Reshaping a minibinder against a cold-shock domain

The starting design was a 94-residue minibinder that laid its strands and neighbouring loops across the exposed sheet of the target, a cold-shock domain (CSD) protein.

Target sequence: MAVQGTVKWFNAEKGFGFISPDNGGADVFVHYSEIQSNGYRTLEENQRVEFEIGQGQKGPQAQAVRPL

Starting design: GSVYDYYDGIEYFVQFPFKTTKGKIANVTVYIWEDDGVDKAHMAIAKRVKLTKKDLDEIIEKVAKKLGLSEKEKKEVAKSLNEQYEERVKELNQ

Binding changes were judged by prediction, not in the lab, and every structure was likewise computed.

At the centre, binder residues Tyr7, Ile10, Tyr31, Trp33 and His42 covered the target's aromatic patch of Trp9, Phe16, Phe18 and Phe29. Around it, the binder's Tyr4 and Phe13 leaned on target Lys58, its Tyr6 met target His31, and its Glu34 and Asp35 lay by target Lys14. Binder Lys47 hydrogen-bonded to the target between Ser20 and Gly25. Each variant was built on the baseline, the best design up to that point, and compared with it.

1. The Tyr6Leu/Tyr7Trp/Phe13Leu/Lys47Pro variant was predicted to be an impaired binder. Binder Trp7 kept target Phe29 and reached Lys58, but binder Leu6 lost target His31, and binder Leu13 only grazed target Lys58. Binder Pro47 gave up all of the lysine's hydrogen bonds. Proline has neither an amine side chain nor a backbone NH to donate, which plausibly contributed to the decline.

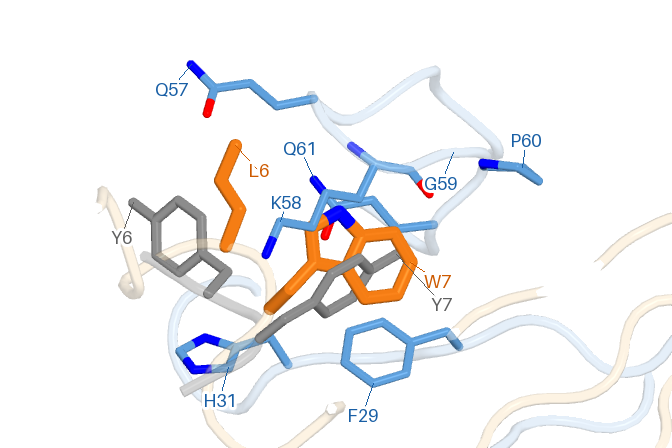
Tyr7Trp and Tyr6Leu are shown with target Phe29, His31 and Lys58, with old side chains gray, new ones orange and target residues blue. Throughout, dashed lines are the polar contacts of just the one model drawn; a bond that most other predictions lack is treated as absent in the text.

2. The predicted effect of Tyr6Phe/Tyr7His/Arg48Ser/Glu91Asp on binding was about neutral. Binder positions 6 and 7 let go of target His31 and Phe29, respectively. Binder Ser48 brushed target Gly24 as the arginine had, and binder position 91 still had no stable partner. The two tyrosine contacts therefore looked dispensable.

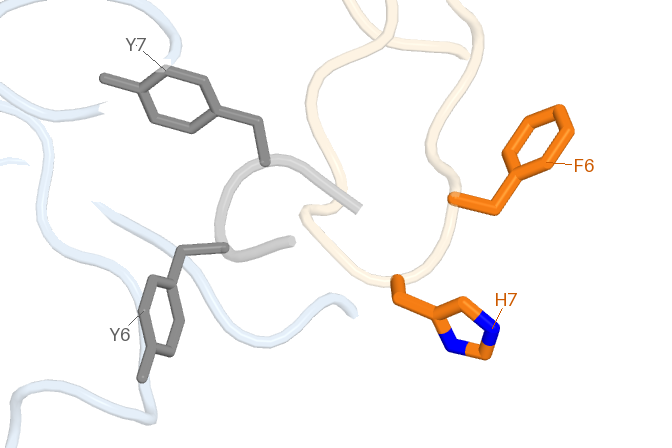
Tyr6Phe and Tyr7His are shown with the old binder superimposed on the new pose and no target residue near enough to draw.

3. Val38Lys had essentially no effect on the modelled pairing with the target. Neither side chain at this site on the binder's third strand made lasting contact, so the added charge apparently had nothing to act on.

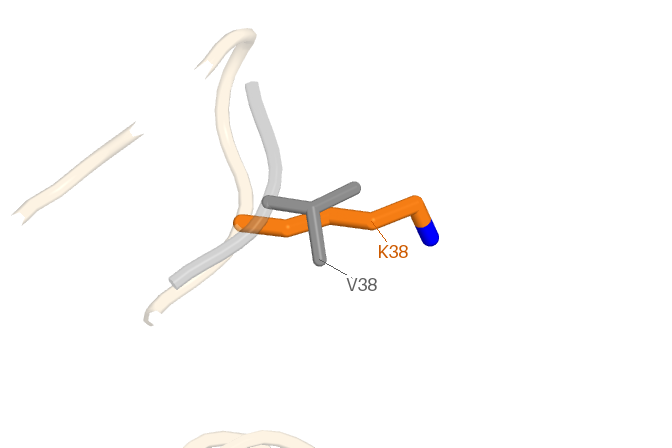
Val38Lys is shown, with no target residue within drawing range.

4. The Val3Leu/Ile10Val/Phe13Glu/Met43Tyr change was computed to be roughly neutral for binding. Binder Val10 covered target Phe16 and Phe29 as isoleucine had, suggesting that a smaller branched hydrocarbon sufficed. Binder Glu13 still rested against target Lys58, whose long, charged side chain can accommodate either a ring or an acid. Binder position 3 stayed clear of the target, and position 43 still only skimmed target Asp27.

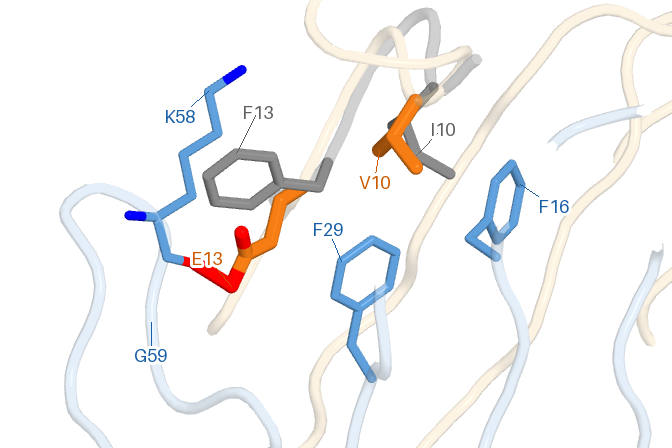
Ile10Val and Phe13Glu are shown with target Phe16, Phe29, Lys58 and Gly59.

5. For the Glu91Lys variant, the interface was expected to bind much as before. This swap reversed a charge on the binder's second helix, where neither residue held a steady contact with the target.

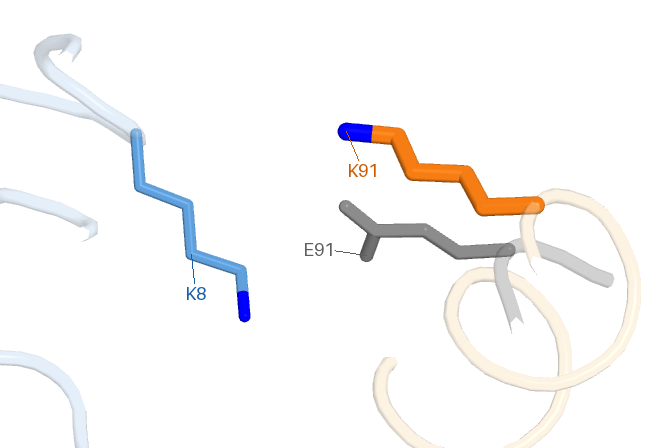
Glu91Lys is shown with target Lys8.

6. The predicted affinity conferred by Tyr4Phe/Phe13Lys/Trp33Arg trailed far behind that of the baseline. No reliable pose emerged, so only the old contacts offered clues. Binder Trp33 had covered target Trp9 and Phe16, and arginine would bring a charge onto those rings. Binder Lys13 might also have repelled target Lys58, which binder Tyr4 had touched as well. The swaps' separate effects remained unknown.

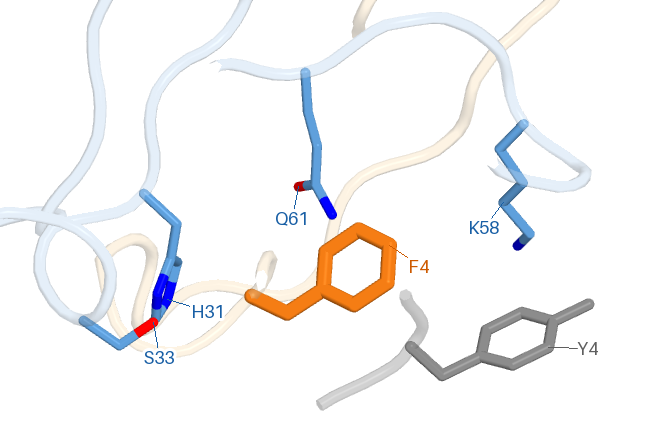
Tyr4Phe is shown with target His31, Ser33, Lys58 and Gln61, the variant being overlaid on the earlier design's pose.

7. The Tyr7Asp variant was predicted to be an improved binder, and it became the baseline. The binder's tyrosine had rested on target Phe29, whereas the aspartate merely brushed target His31. Binder Asp8 now lay against target Phe29, and binder Ile10 reached target Lys58. Since this was a lone swap, the gain belonged to it, though probably indirectly: replacing the ring seemed to let the loop settle differently.

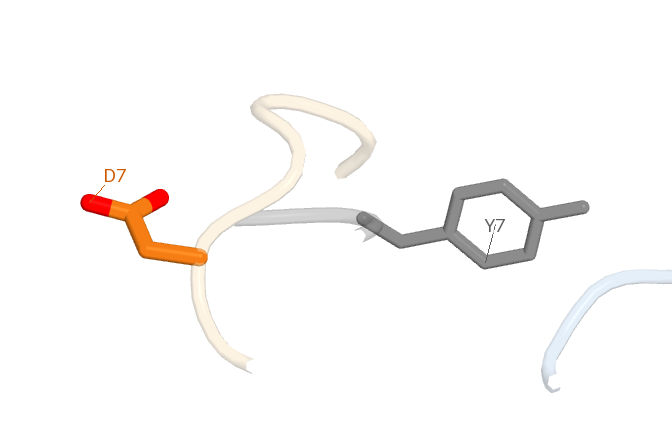
Tyr7Asp is shown with the old binder superimposed on the new pose and no target residue close enough to include.

8. The modelled effect of Tyr4Pro/Ile10Glu/Ala44Trp on binding was severely detrimental. The complex could not be placed with confidence. Binder Tyr4 had no steady contact in this baseline, but binder Ile10 had nestled among target Phe16, Phe29 and Lys58, a largely greasy site likely to disfavor a carboxylate. Binder Ala44 had sat against target Asp27, where tryptophan may not have fitted.

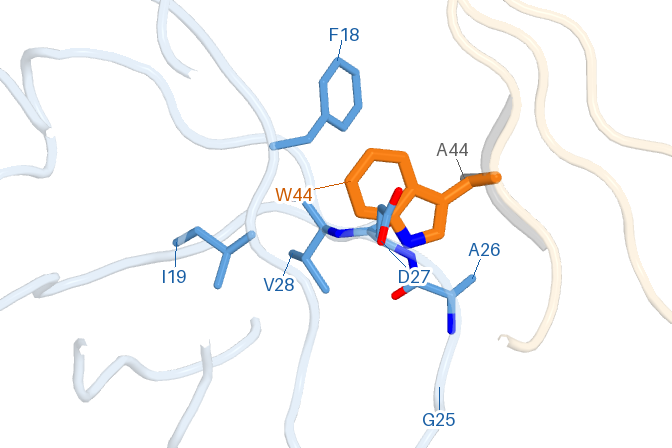
Ala44Trp is shown with target Phe18, Gly25, Ala26 and Asp27, the variant being overlaid on the earlier design's pose.

9. Asp8Lys/Ile10Thr/His42Tyr/Ala46Leu was unfavorable for the predicted pairing with the target. Binder Asp8 had formed a salt bridge with target Lys58, whereas the lysine replacing it bonded to the backbone of target Lys14. The more polar binder Thr10 lost its hold on the target altogether. Binder Tyr42 kept the histidine's packing and its hydrogen bond to target Asp27, but not the bond to target Trp9. New contacts, including binder Leu46 against target Gly25, evidently did not compensate.

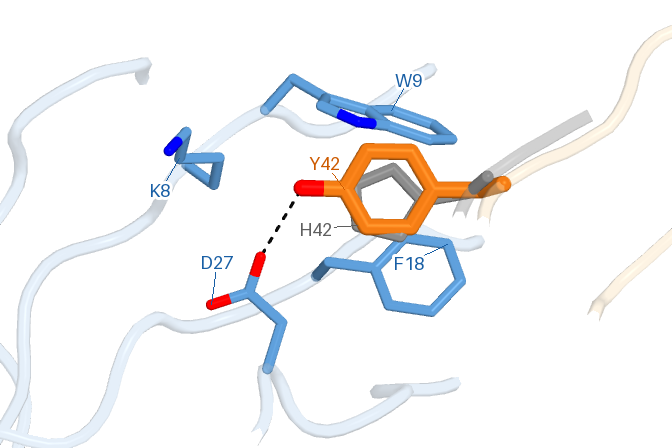
His42Tyr is shown with target Lys8, Trp9, Phe18 and Asp27.

10. The His42Trp/Arg48Tyr/Asp57Glu change was predicted to help binding, and all three swaps were carried forward. Binder Trp42 lost the hydrogen bond to target Trp9, but it packed against Lys8 as well as Trp9 and Phe18 and still bonded to Asp27. An indole offers a broad face together with an NH donor, a plausible match for aromatics beside an acid. Binder Tyr48 settled onto target Gly24, binder Glu91 gained a salt bridge to target Lys8, and binder Glu57 stayed out of contact. No single swap could be credited.

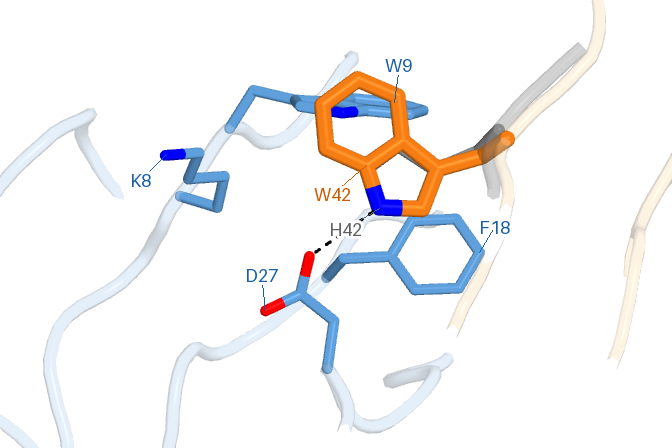
His42Trp is shown with target Lys8, Trp9, Phe18 and Asp27.

11. For the Gly9Asp/Trp42Tyr/Ala46Ser variant, the interface was computed to bind worse. Binder Tyr42 retained target Trp9, Phe18 and Asp27 but no longer reached Lys8. Binder Asp9 pressed a charge against target Phe16, which glycine had hardly touched. Binder Ser46 traded packing on target Gly25 for a hydrogen bond to the Gly24 backbone. Both variants with tyrosine at binder position 42 had fared worse, although neither tested it alone.

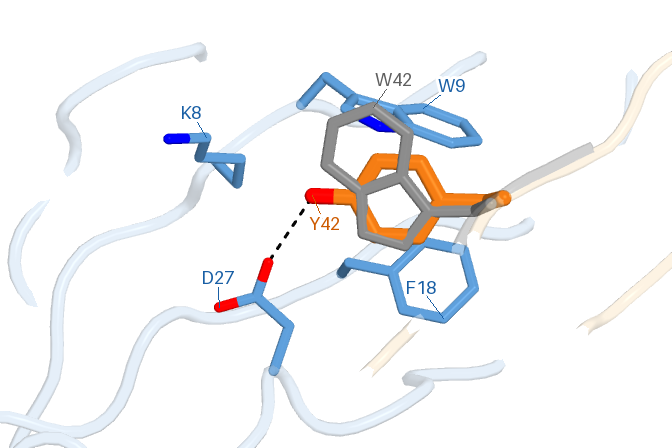
Trp42Tyr is shown with target Lys8, Trp9, Phe18 and Asp27.

12. The predicted affinity conferred by Gly9Pro/Ile10Val/Thr29Gln/Leu56Ile exceeded that of the baseline, which this variant replaced. Binder Pro9 lay against target Phe16 and His31, adding a nonpolar ring and perhaps stiffening the loop. Binder Val10 gave up target Phe16 but kept Phe29 and Lys58, including its backbone hydrogen bond to the lysine. The longer binder Gln29 reached target Pro60, which threonine had not, while binder Ile56 stayed away from the interface. The gain could have come from binder position 9, position 29 or the combination.

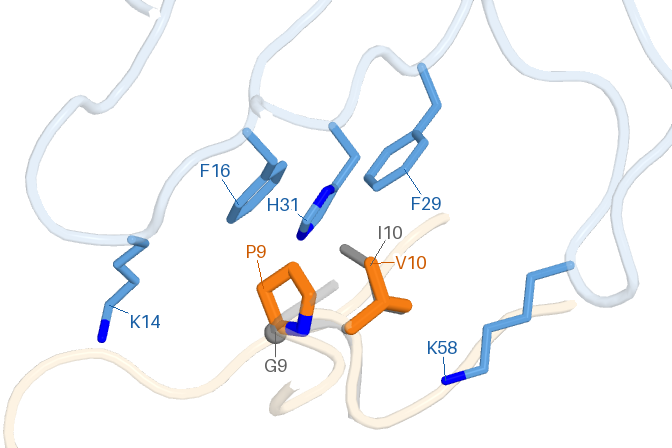
Ile10Val and Gly9Pro are shown with target Lys14, Phe16, Phe29, His31 and Lys58.

13. The Glu34Val variant was predicted to be a greatly impaired binder. The binder's backbone hydrogen bond from position 34 to target Lys14 disappeared, as did the packing of binder Asp35 on that lysine. Binder Trp33 and Lys40 picked up target Phe18 and Trp9, respectively, suggesting that the strands had shifted. Valine has the same backbone groups, so the contacts did not fully explain the loss. The glutamate may have helped position this edge near the positive lysine.

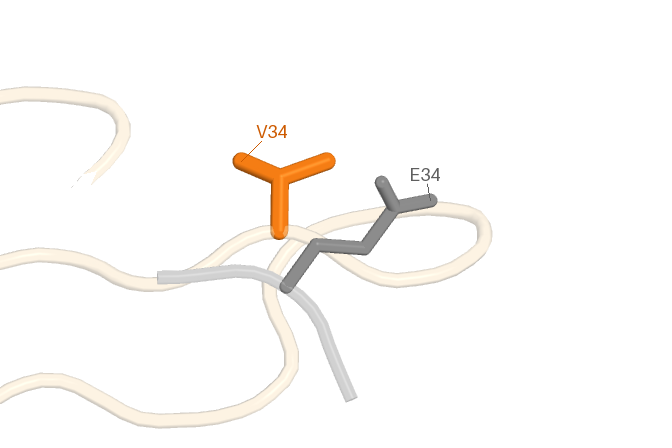
Glu34Val is shown, with no target residue near enough to draw.

14. The computed effect of Pro9Ile/Phe13Glu/Asp35Pro on binding was strongly detrimental. Binder Pro35 lost the aspartate's salt bridge to target Lys14, and the neighbouring backbone bond from binder Glu34 went too. Binder Ile9 kept target Phe16 but lost His31, while binder Glu13 kept target Lys58 but lost Gly59. The bridge from binder Asp8 to target Lys58 also broke. Because Phe13Glu had been tolerated in variant 4, the other swaps were the likelier causes.

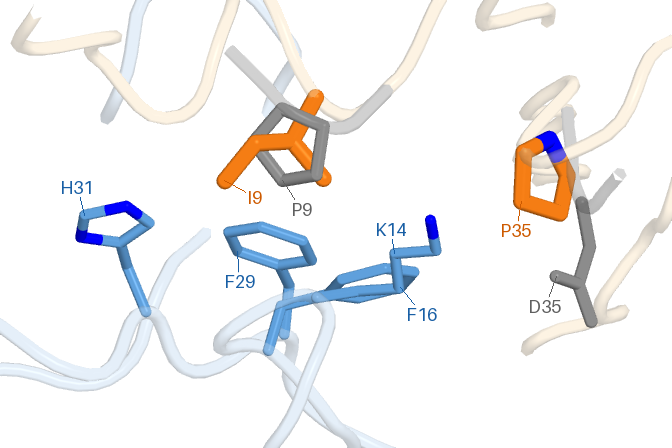
Pro9Ile and Asp35Pro are shown with target Lys14, Phe16, Phe29 and His31.

15. Pro9Phe/Glu11Pro/Lys47Gln/Glu87Arg was unfavorable for the modelled pairing with the target. Binder Phe9 and Pro11 both found target Phe16, and binder Arg87 paired with target Glu45. However, binder position 9 left target His31, binder Val10 lost target Phe29 and its hydrogen bond to Lys58, and binder Asp8 lost its salt bridge. Binder Gln47 preserved the lysine's hydrogen bonds but not its ion pair with target Asp27. The new contacts seemed to come at the expense of a well-seated loop.

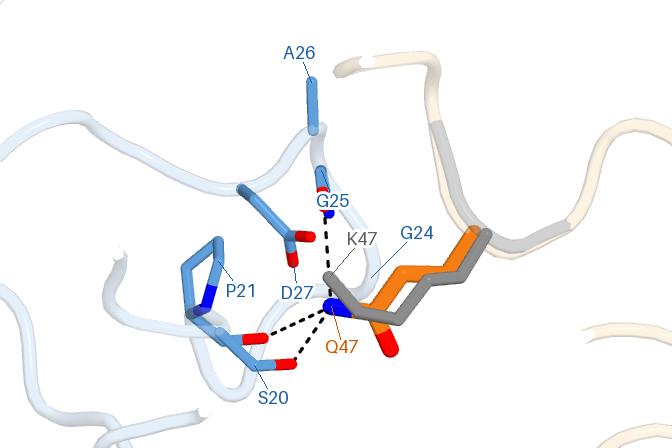
Lys47Gln is shown with target Ser20, Pro21, Gly24, Gly25 and Asp27.

16. The Asp8Asn/Phe13Gln/Tyr31Glu/Lys47Asn change was predicted to hurt binding badly. No trustworthy pose was found. Binder Tyr31 had covered target Phe18 and Phe29, where a glutamate would probably be poorly solvated. Binder Asn8 and Asn47 lacked the charges that had paired with target Lys58 and Asp27, and binder Gln13 lacked the ring that had rested on target Lys58 and Gly59. Any of these could have mattered.

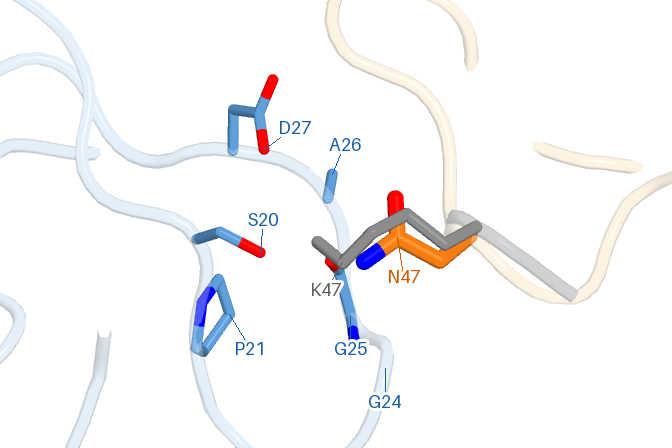
Lys47Asn is shown with target Ser20, Gly24, Gly25 and Asp27, the variant being overlaid on the earlier design's pose.

17. For the Gly1Ser/Ala46Lys/Lys47Arg/Glu91Asn variant, the interface was expected to bind about as well as before. Binder Arg47, another long hydrogen-bond donor, held target Ser20 and Gly24 and bonded to the Pro21 backbone, though it lost Gly25 and Asp27. Binder Lys46 only skimmed that loop, and binder Ser1 made no contact. Binder Asn91 gave up the bridge to target Lys8. Neither lost salt bridge appeared essential.

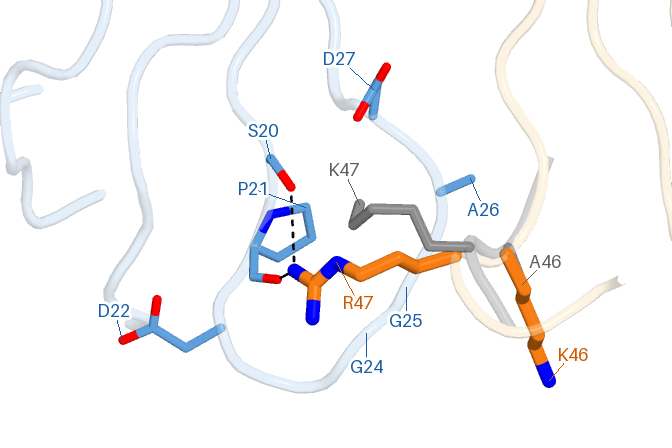
Lys47Arg and Ala46Lys are shown with target Ser20, Pro21, Gly24, Gly25, Ala26 and Asp27.

18. The predicted affinity conferred by Tyr6Leu/Val10Glu/Gln29Ile/Glu34Tyr fell far short of the baseline's. Binder Ile29 still touched target Pro60, but binder Leu6 left target His31, binder Glu10 lost target Phe29 and Lys58, and binder Pro9 came away too. Binder Tyr34 lost the backbone bond to target Lys14, and binder Trp33 and Lys40 gained the same contacts as in variant 13. That resemblance implicated position 34, though the charge at position 10 probably contributed.

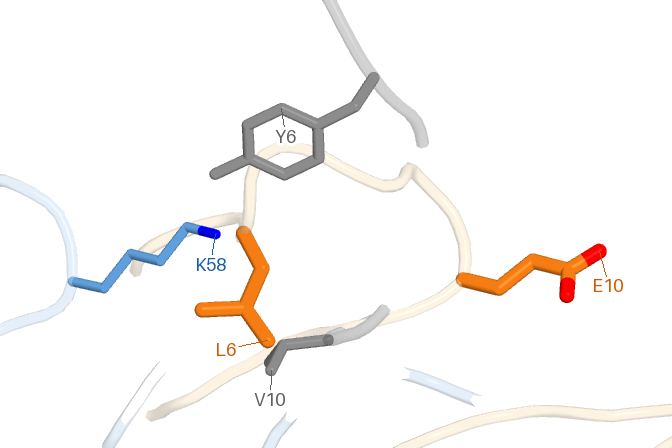
Tyr6Leu and Val10Glu are shown with target Lys58, the old binder being superimposed on the new pose.

The best design overall was variant 12, which carried Tyr7Asp/Gly9Pro/Ile10Val/Thr29Gln/His42Trp/Arg48Tyr/Leu56Ile/Asp57Glu. It was predicted to bind far better than the starting design, with a confidently modelled interface.

Final design: GSVYDYDDPVEYFVQFPFKTTKGKIANVQVYIWEDDGVDKAWMAIAKYVKLTKKDIEEIIEKVAKKLGLSEKEKKEVAKSLNEQYEERVKELNQ

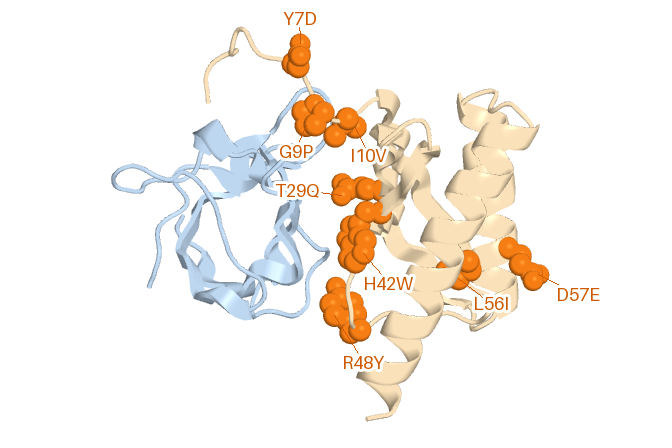
The whole final complex is shown with the target pale blue, the binder pale orange and the side chains that differ from the start as orange spheres.

Taken together, the predictions favored covering the target's aromatic patch with the binder's Tyr31, Trp33 and Trp42, the last also bonding to target Asp27. In the binder's early loop they favored aspartate over tyrosine at 7, proline at 9 and valine or isoleucine at 10. At the rim, they favored keeping binder Glu34 and Asp35 beside target Lys14, and binder Asp8 beside target Lys58. Binder position 47 suited lysine or arginine, bonding to target Ser20 and the loop beyond it, while a small residue at 44 and glutamine at 29 completed the favored surface.

The predictions disfavored replacing binder Glu34, most clearly with valine. Less certainly, since these swaps came in groups, they argued against charges at binder positions 10, 31 and 33, threonine at 10, tyrosine at 42, bulk at 44, and proline at 35 or 47.